# Reading a Binder Interface One Side Chain at a Time

The surface this binder covers is mostly acidic loop. On one side lie Asp32, Asp34, Asp35 and Asp36; in the middle are Asp116 and the short stretch from Ala133 to Asp138; beyond them, Glu172 and Asp176 line a helix. Target Arg10 and Arg39 add positive charge. The target is a protein-tyrosine-phosphatase from Halobacteria, a member of an enzyme family that removes phosphate from tyrosine.

Target sequence: MPPEPNATDRTATDRTATDRTVDSTDATCSNDADDDPVRIAFMCVRNAGRSQMATAVAERERERRGLTDRVEIATGGTQPADHVHEEVVEVMAEVGIDLSNRTPTAITIEELRSCDYVATMGCSTLDVGELGADANVDVRDWALLDPDGEDLDRVREIREEIAGRVEDLFAEIAADDDAA

The binder is a 73-residue minibinder with three helices. Helix 3 supplies a row of basic side chains, helix 2 sits over Ala135, and helix 1 lies near target Arg10.

Starting binder sequence: QYSPSDQALLDEYDYYYYVEYAGGNPARGLEKAMEPLRELIYRYMAAGDIARQRAIRRDFRRAKRASRRLARQ

In silico complex, binder last:
């Protein structure tokens, strides 16, 4: 299977020296690299607030962009809670997302290492340095306010910040695919 | 534009990704292609050069995904 040429933003300020031509993907049909999904994990300590909001927003953005076969989403916490926070369920329902049937779950460092992106959200006790020192995973520290114990207006602000960061991430992923 | 040392790593990546992976030795080609990219990622992380780091990570993710796909076969 011939690989796609490297025609991407490798050259943020530079000419790419590695790409002799931009090949038509039509000629290579079924390029196995292009068929494997991008794997994203959203995580925090309890998996009951920020990461649940991020996951749900990301699932919606994936659908809106037609990327269901191209993006896999995982979520979890290091010490998962029993339930998604009630305030989080309420605030997400306002925007048409029902989290009432979501259950916080654990996610291991091994699972995180299998991802292409990991967005952490106030998980200061997770060994982000160990994960971030591994070039295999692009770790994004979204130092977001913990919604637990905040009033609904504050939780709505956190929701909107998450939505913006998710949108930016998906725009980056989509731009990589279009540049190919 | 890349320094001569960084360009040498990119040339190594080009050989393994576009010649060995494409030329019928895909597992070795992908494994060897990722090594120079990993070094560049570390360099640009240490330098705080987000733009170059991001560019190199695109190639790294592509190679890593291809390697995962081969492992499933």
């Amino acid at each position: 299977m011939p690989p796609e040429p490297n025609a991407t933003d490798r050259t943020a300020t530079d000419r790419t020296a590695t790409d002799r031509t931009v090949d038509s993907t039509d000629a290579t049909c079924s390029n196995d690299a292009d068929d494997d999904p991008v794997r994203i994990a959203f995580m925090c300590v309890r998996n009951a607030g920020r990461s649940q909001m991020a996951t749900a927003v990301a699932e919606r953005e994936r659908e809106r962009r037609g990327l269901t076969d191209r993006v896999e989403i995982a979520t979890g916490g290091t010490q998962p809670a029993d339930h998604v926070h009630e305030e989080v369920v309420e605030v997400m329902a306002e925007v048409g997302i029902d989290l009432s049937n979501r259950t916080p779950t654990a996610i291991t460092i091994e699972e995180l290492r299998s991802c292409d992106y990991v967005a952490t959200m106030g998980c200061s006790t997770l060994d982000v340095g160990e994960l971030g020192a591994d070039a295999n995973v692009d770790v994004r520290d979204w130092a977001l306010l913990d919604p637990d114990g905040e009033d609904l207006d504050r939780v709505r602000e956190i929701r909107e910040e998450i939505a913006g960061r998710v949108e930016d991430l998906f725009a980056e992923i989509a731009a990589d695919d279009d540049a190919a | 534009q890349y320094s001569p040392s960084d360009q040498a790593l990119l040339d190594e990546y080009d050989y393994y990704y576009y010649v060995e992976y494409a030329g019928g030795n895909p597992a070795r080609g992908l494994e060897k292609a990722m090594e120079p990219l990993r070094e560049l990622i570390y360099r640009y992380m240490a330098a705080g050069d987000i733009a170059r780091q991001r560019a190199i990570r695109r190639d790294f993710r592509r190679a890593k995904r291809a390697s995962r796909r081969l492992a499933r076969q």

Structures and binding changes alike are computed predictions; no measurement has confirmed them. Each variant is compared with the parent sequence, meaning the best design so far, and replaces it only if its predicted binding is better. Before reading each outcome, try to guess it.

## 1. Arg58→Gln + Asp59→Asn

Both residues sit on helix 3. In the parent sequence, Arg58 packs against target Asp176 and forms a salt bridge with it, while Asp59 forms one with target Arg10.

Arg58→Gln + Asp59→Asn in the binder, when compared with the parent sequence, is predicted to produce equivalent binding. The parent stays. Gln58 still packs on Asp176, Asn59 holds nothing steadily, and the pose shifts. Perhaps polar side chains are adequate here without full charges, though the pair cannot show what each change does alone.

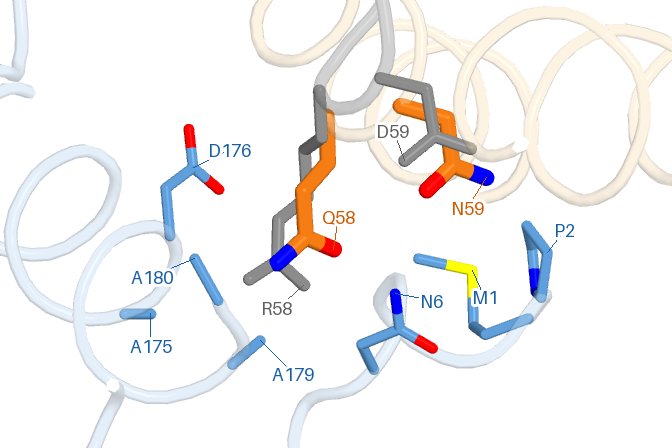
Close-up of Arg58→Gln and Asp59→Asn, with the old side chains in gray, the new ones in orange, and target residues including Asp176 in blue. Each close-up shows one of several predicted models, with close polar atoms joined by dashes; only those that persist from model to model count as bonds in the text.

## 2. Asp14→Ala

Asp14, on helix 1, makes only slight contact with target Arg10. Alanine removes its charge and most of its side chain.

Bottom line on Asp14→Ala: predicted binding is unaffected, and the parent sequence is kept. Ala14 has no lasting contact with the target, and the pose moves somewhat. The likely reason is simple: a contact this slight had little to lose.

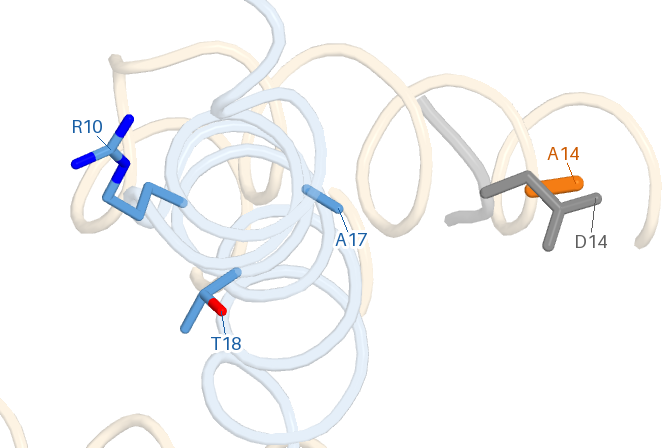
Close-up of Asp14→Ala, with target residues Arg10, Ala17 and Thr18.

## 3. Gln1→Lys + Tyr42→Phe

Gln1, in the opening loop, grazes target Asp14 and Arg15. Tyr42, on helix 2, hydrogen-bonds to the backbone of target Ala133 and packs on Ala135. Phenylalanine keeps the ring but lacks the hydroxyl.

Were the binder to take on Gln1→Lys + Tyr42→Phe, the predicted result would be no change in binding. The parent remains. Lys1 finds no steady partner, while Phe42 packs across Ala133, Asp134 and Ala135. That wider packing may make up for the lost hydrogen bond, but the two changes were made together.

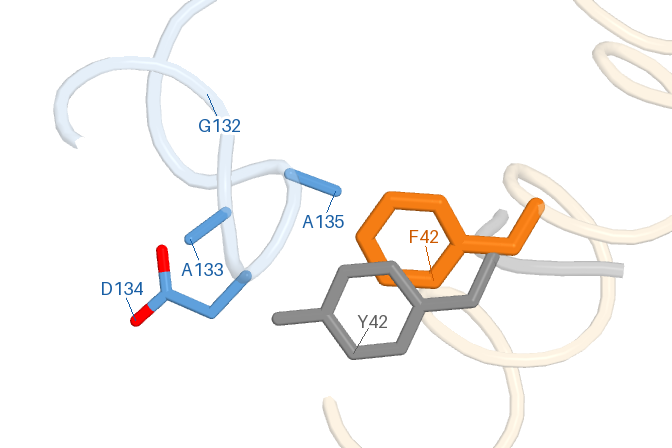
Close-up of Tyr42→Phe, with target residues Ala133, Asp134 and Ala135.

## 4. Arg57→Lys

Arg57, on helix 3, hydrogen-bonds to the backbone of target Ala135 and Val137 and packs on Asp138. Lysine keeps the positive charge but has fewer groups able to hydrogen-bond.

Entry for Arg57→Lys: relative to the parent sequence, predicted binding deteriorates sharply, so the change is dropped. The model gives no dependable placement for this variant, so its new contacts cannot be read. One inference is that charge alone does not replace arginine's capacity for several hydrogen bonds.

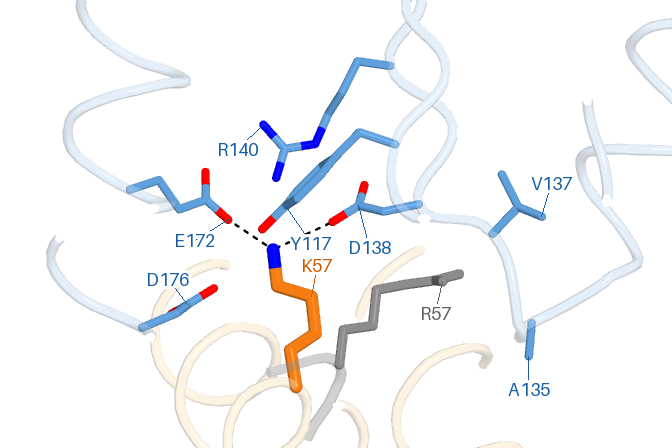
Close-up of Arg57→Lys, with target residues including Ala135, Val137 and Asp138.

## 5. Ile41→Val + Arg62→Leu

Ile41, on helix 2, packs on target Ala135. Arg62, on helix 3, has no steady target contact. Valine is slightly smaller than isoleucine; leucine exchanges a charged side chain for a greasy one.

Ile41→Val + Arg62→Leu in the binder, when compared with the parent sequence, is predicted to produce looser binding. The parent stays. Here too the modelled pose is too uncertain to interpret, so the contacts offer no explanation, and nothing separates the two changes.

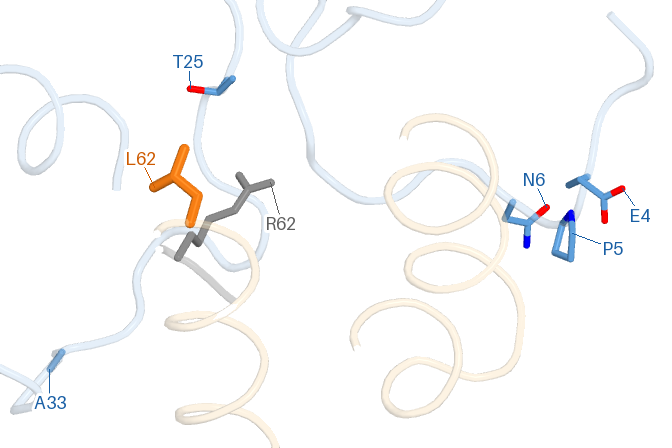
Close-up of Arg62→Leu, with target residues including Glu4, Pro5 and Ala33.

## 6. Pro26→Glu

Pro26 lies on helix 2 and touches nothing on the target. The change puts a negative charge on a binder whose target is itself rich in acid.

Bottom line on Pro26→Glu: predicted binding improves, and Glu26 is carried forward into the new parent sequence. Glu26 does not touch the target either. The pose shifts, and salt bridges from Lys64 to target Asp116 and from Arg69 to Asp32 disappear, as does Arg69's packing on Asp32. The contacts listed do not explain the gain.

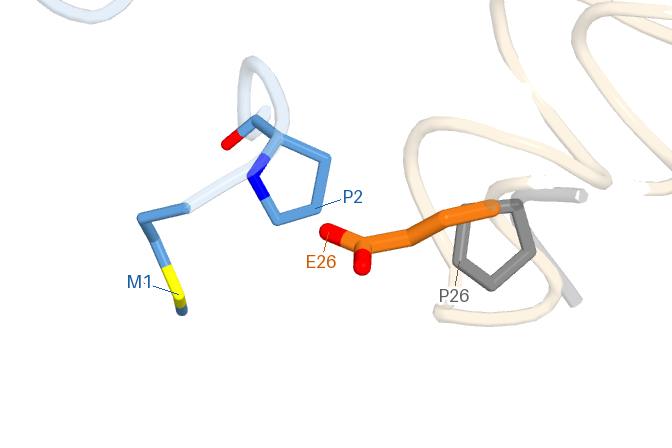
Close-up of Pro26→Glu, with target residues Met1 and Pro2.

## 7. Tyr17→Lys

Tyr17, on helix 1, has no steady contact with the target. Lysine replaces its aromatic ring with a flexible, charged chain.

Were the binder to take on Tyr17→Lys, the predicted result would be a loss of binding, so Tyr17 stays. Lys17 also touches nothing, but the interface rearranges. Arg38 loses a hydrogen bond to target Asn136, Arg61 loses its packing on Asp116, and Lys64 trades a hydrogen bond to the backbone of Cys115 for a salt bridge with Asp116. Arg62 now packs on Ala180. Tyr17 may matter to the binder's own packing, but the contacts cannot show it.

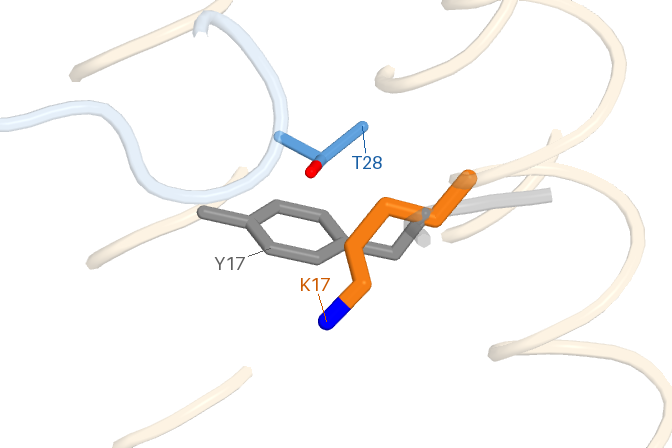
Close-up of Tyr17→Lys, with the old binder laid onto the new pose and target residue Thr28.

## 8. Arg38→Lys + Tyr42→Glu

These neighbors on helix 2 both face the target. Arg38 packs on Ala135 and hydrogen-bonds to Asn136; Tyr42 hydrogen-bonds to the backbone of Ala133 and packs on Ala135.

Entry for Arg38→Lys + Tyr42→Glu: relative to the parent sequence, predicted binding improves. Both changes are carried forward. Lys38 packs on target Ala135 and Asn136, while Glu42 makes only faint contact with Asp134 and Ala135. These contacts look no richer than the old ones, so they do not account for the gain, and neither change can claim it alone.

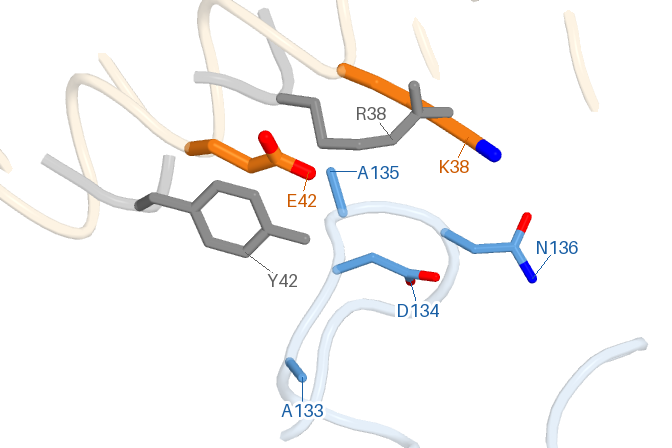
Close-up of Arg38→Lys and Tyr42→Glu, with target residues Ala133, Asp134, Ala135 and Asn136.

## 9. Arg58→Met

In the current parent sequence, Arg58 forms salt bridges with target Asp23 and Asp176 and packs on Asp176. Methionine is long and flexible but uncharged.

Arg58→Met in the binder, when compared with the parent sequence, is predicted to produce looser binding, so Arg58 stays. Met58 still packs on Asp176, but both salt bridges are gone. New contacts elsewhere, from Asp14 to target Arg10 and from Arg69 to the backbone of Asp34, do not rescue the prediction. Beside acids, a nonpolar side chain is probably a poorer fit than arginine, or than the polar glutamine tried earlier.

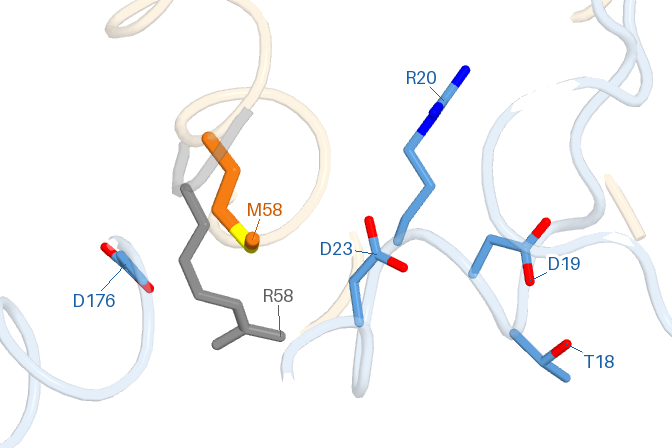
Close-up of Arg58→Met, with target residues including Asp23 and Asp176.

## 10. Val19→Ile

Val19 is on helix 1, without a steady target contact. Isoleucine is only slightly larger and equally nonpolar.

Bottom line on Val19→Ile: predicted binding is unaffected, and the parent sequence is kept. Ile19 gains no contact, and Leu10 no longer packs on target Arg15 after a shift in pose. So mild a change, away from the target, plausibly has little effect.

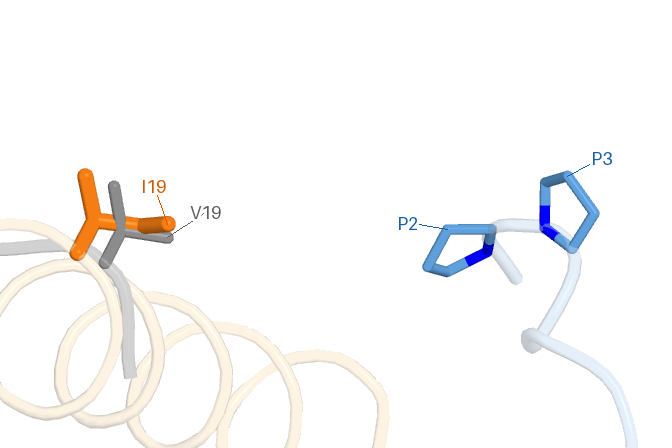
Close-up of Val19→Ile, with target residues Pro2 and Pro3.

## 11. Asp14→Glu + Arg57→Met

Asp14 now forms a salt bridge with target Arg15. Arg57 hydrogen-bonds to the backbone of Ala135 and packs on Asp138. Glutamate lengthens the first side chain; methionine strips the second of its charge and hydrogen bonds.

Were the binder to take on Asp14→Glu + Arg57→Met, the predicted result would be a large loss of binding. Neither change is kept. Glu14 holds no steady contact, Met57 packs only on Asp138, and Leu10 leaves Arg15. The loss of arginine's polar contacts is a reasonable suspect, given the earlier result with lysine, but this pair does not isolate it.

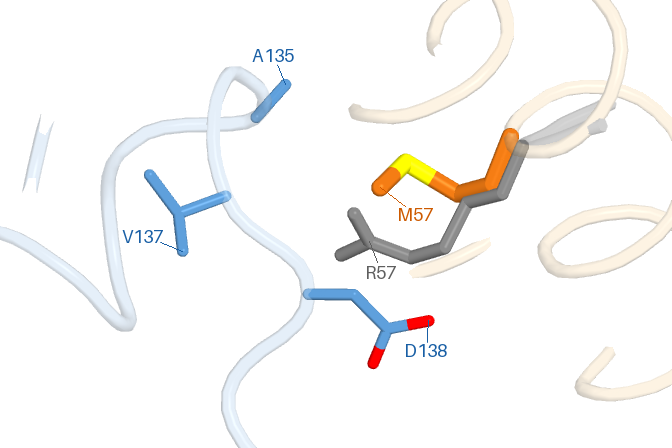
Close-up of Arg57→Met, with target residues Ala135, Val137 and Asp138.

## 12. Arg69→Leu

Arg69, near the end of helix 3, packs on target Asn31 and Asp36. Leucine is shorter, nonpolar and uncharged.

Entry for Arg69→Leu: relative to the parent sequence, predicted binding deteriorates greatly, and Arg69 is retained. Leu69 packs on Asp32 and Asp36. Lys64 gains a salt bridge with Asp116 but loses its hydrogen bond to the backbone of Arg113, and Arg68 loses one to the backbone of Ser114. A greasy side chain among aspartates is probably a poor chemical match.

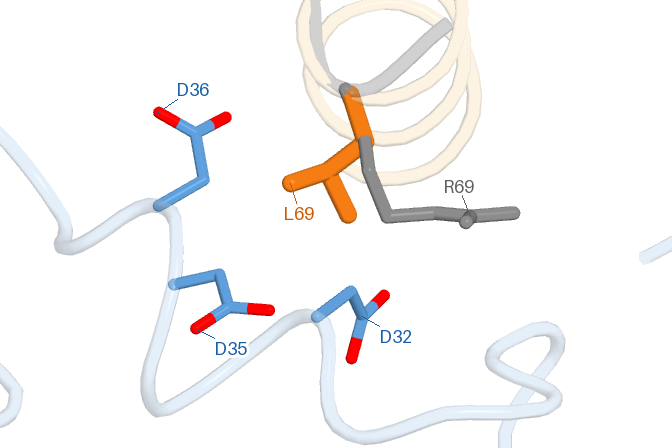
Close-up of Arg69→Leu, with the old binder laid onto the new pose and target residues Asp32, Asp35 and Asp36.

## 13. Leu10→Glu + Arg62→Lys

Leu10, on helix 1, packs on target Arg15. Arg62, on helix 3, only brushes Asp34. The first change offers a negative charge to a neighborhood containing arginines; the second preserves a positive one.

Leu10→Glu + Arg62→Lys in the binder, when compared with the parent sequence, is predicted to produce much looser binding. The parent stays. Glu10 merely skims target Ala7, Thr8 and Arg10, and Lys62 holds nothing. On helix 3, Lys64, Arg65 and Arg68 each lose a contact. Glutamate may not repay the lost nonpolar packing, but the blame cannot be divided between the two changes.

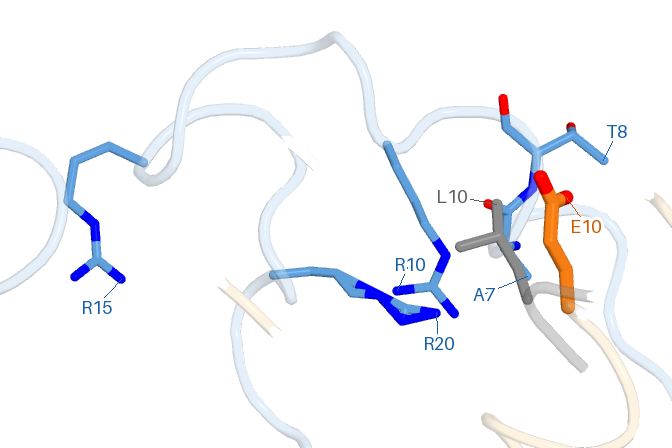
Close-up of Leu10→Glu, with target residues including Arg10 and Arg15.

## 14. Arg68→Ser

Arg68, on helix 3, forms salt bridges with target Asp36 and Asp116, hydrogen-bonds to the backbone of Pro37 and Ser114, and packs on Arg39 despite the like charge. Serine is small and neutral.

Bottom line on Arg68→Ser: predicted binding is much poorer, and Arg68 stays. Ser68 makes only a marginal contact with Asp36. Arg69 and Arg72 pick up new partners at Asp35 and Asp34, but Ile41, Arg61 and Lys64 each lose a contact. Serine most likely lacks both the length and the charge to do arginine's work.

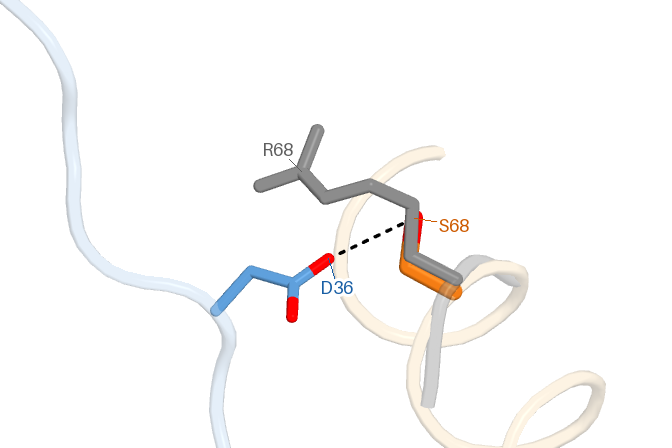
Close-up of Arg68→Ser, with the old binder laid onto the new pose and target residue Asp36.

## 15. Asp14→Ala

This change returns against a newer parent sequence, in which Asp14 forms a salt bridge with target Arg15 rather than grazing Arg10.

Were the binder to take on Asp14→Ala, the predicted result would again be no change in binding, and the parent is kept. Ala14 has no steady contact, Leu10 stops packing on Arg15, and Arg69 gains packing on Asp34. The salt bridge probably contributes little overall.

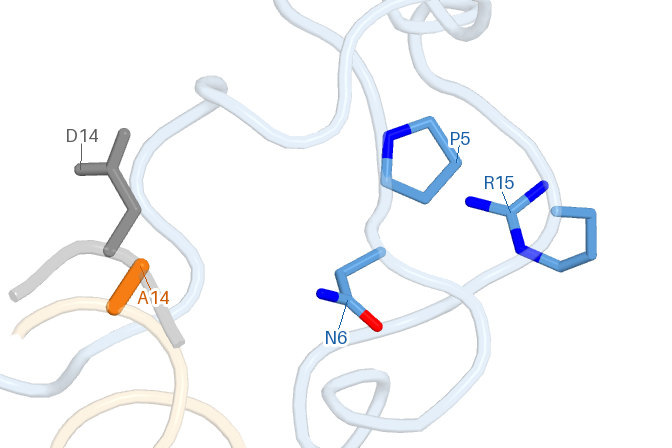
Close-up of Asp14→Ala, with target residues Pro5, Asn6 and Arg15.

## 16. Glu42→Arg

Glu42, brought in on helix 2 alongside Lys38, makes only faint contact with target Asp134 and Ala135. Arginine reverses its charge and lengthens the side chain.

Entry for Glu42→Arg: relative to the parent sequence, predicted binding improves, and Arg42 is carried forward. It hydrogen-bonds to the backbone of Asp134, and the pose shifts. A long, positive side chain probably suits the surroundings of an aspartate better than a negative one does.

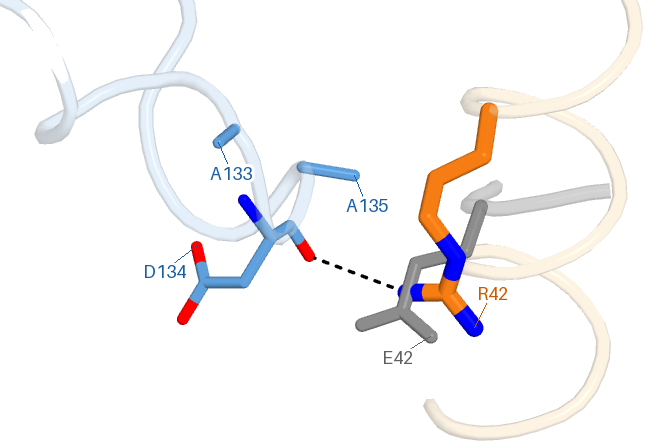
Close-up of Glu42→Arg, with target residues Ala133, Asp134 and Ala135.

## The best design

The overall best carries Pro26→Glu, Arg38→Lys and Tyr42→Arg relative to the start, and its predicted binding is far better.

Final binder sequence: QYSPSDQALLDEYDYYYYVEYAGGNEARGLEKAMEPLKELIRRYMAAGDIARQRAIRRDFRRAKRASRRLARQ

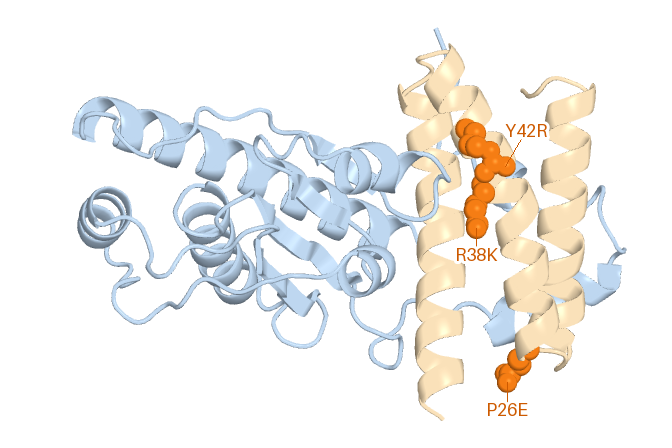
The whole final complex, with the target in pale blue, the binder in pale orange, and the side chains that differ from the start as orange spheres.

## What this target wants from a binder

The predictions favor a basic helix 3 facing the target's acids. Arg68 has the clearest role, joining Asp36 and Asp116 while reaching nearby backbone; serine there is predicted to be very costly. Arg57 also looks demanding: lysine alone fails badly, and methionine fails in a pair. Arg69 should not become leucine, although it has no steady contact in the final model. At position 58, avoid methionine; glutamine is tolerated alongside Asn59. Arg61, Lys64 and Arg65 make many modelled contacts but were never changed, so their importance is untested.

On helix 2, position 42 favors arginine over glutamate, near Asp134. Lys38 sits comfortably by Ala135, but its own contribution is unresolved. On helix 1, Asp14 can become alanine with no predicted cost, while replacing Leu10 with glutamate is risky, with the doubt that Arg62 changed too.

Finally, do not ignore residues that miss the target: Glu26 is predicted to help and Lys17 to hurt, and neither touches it. Avoid putting greasy side chains among the aspartates, and do not assume that lysine can stand in for arginine.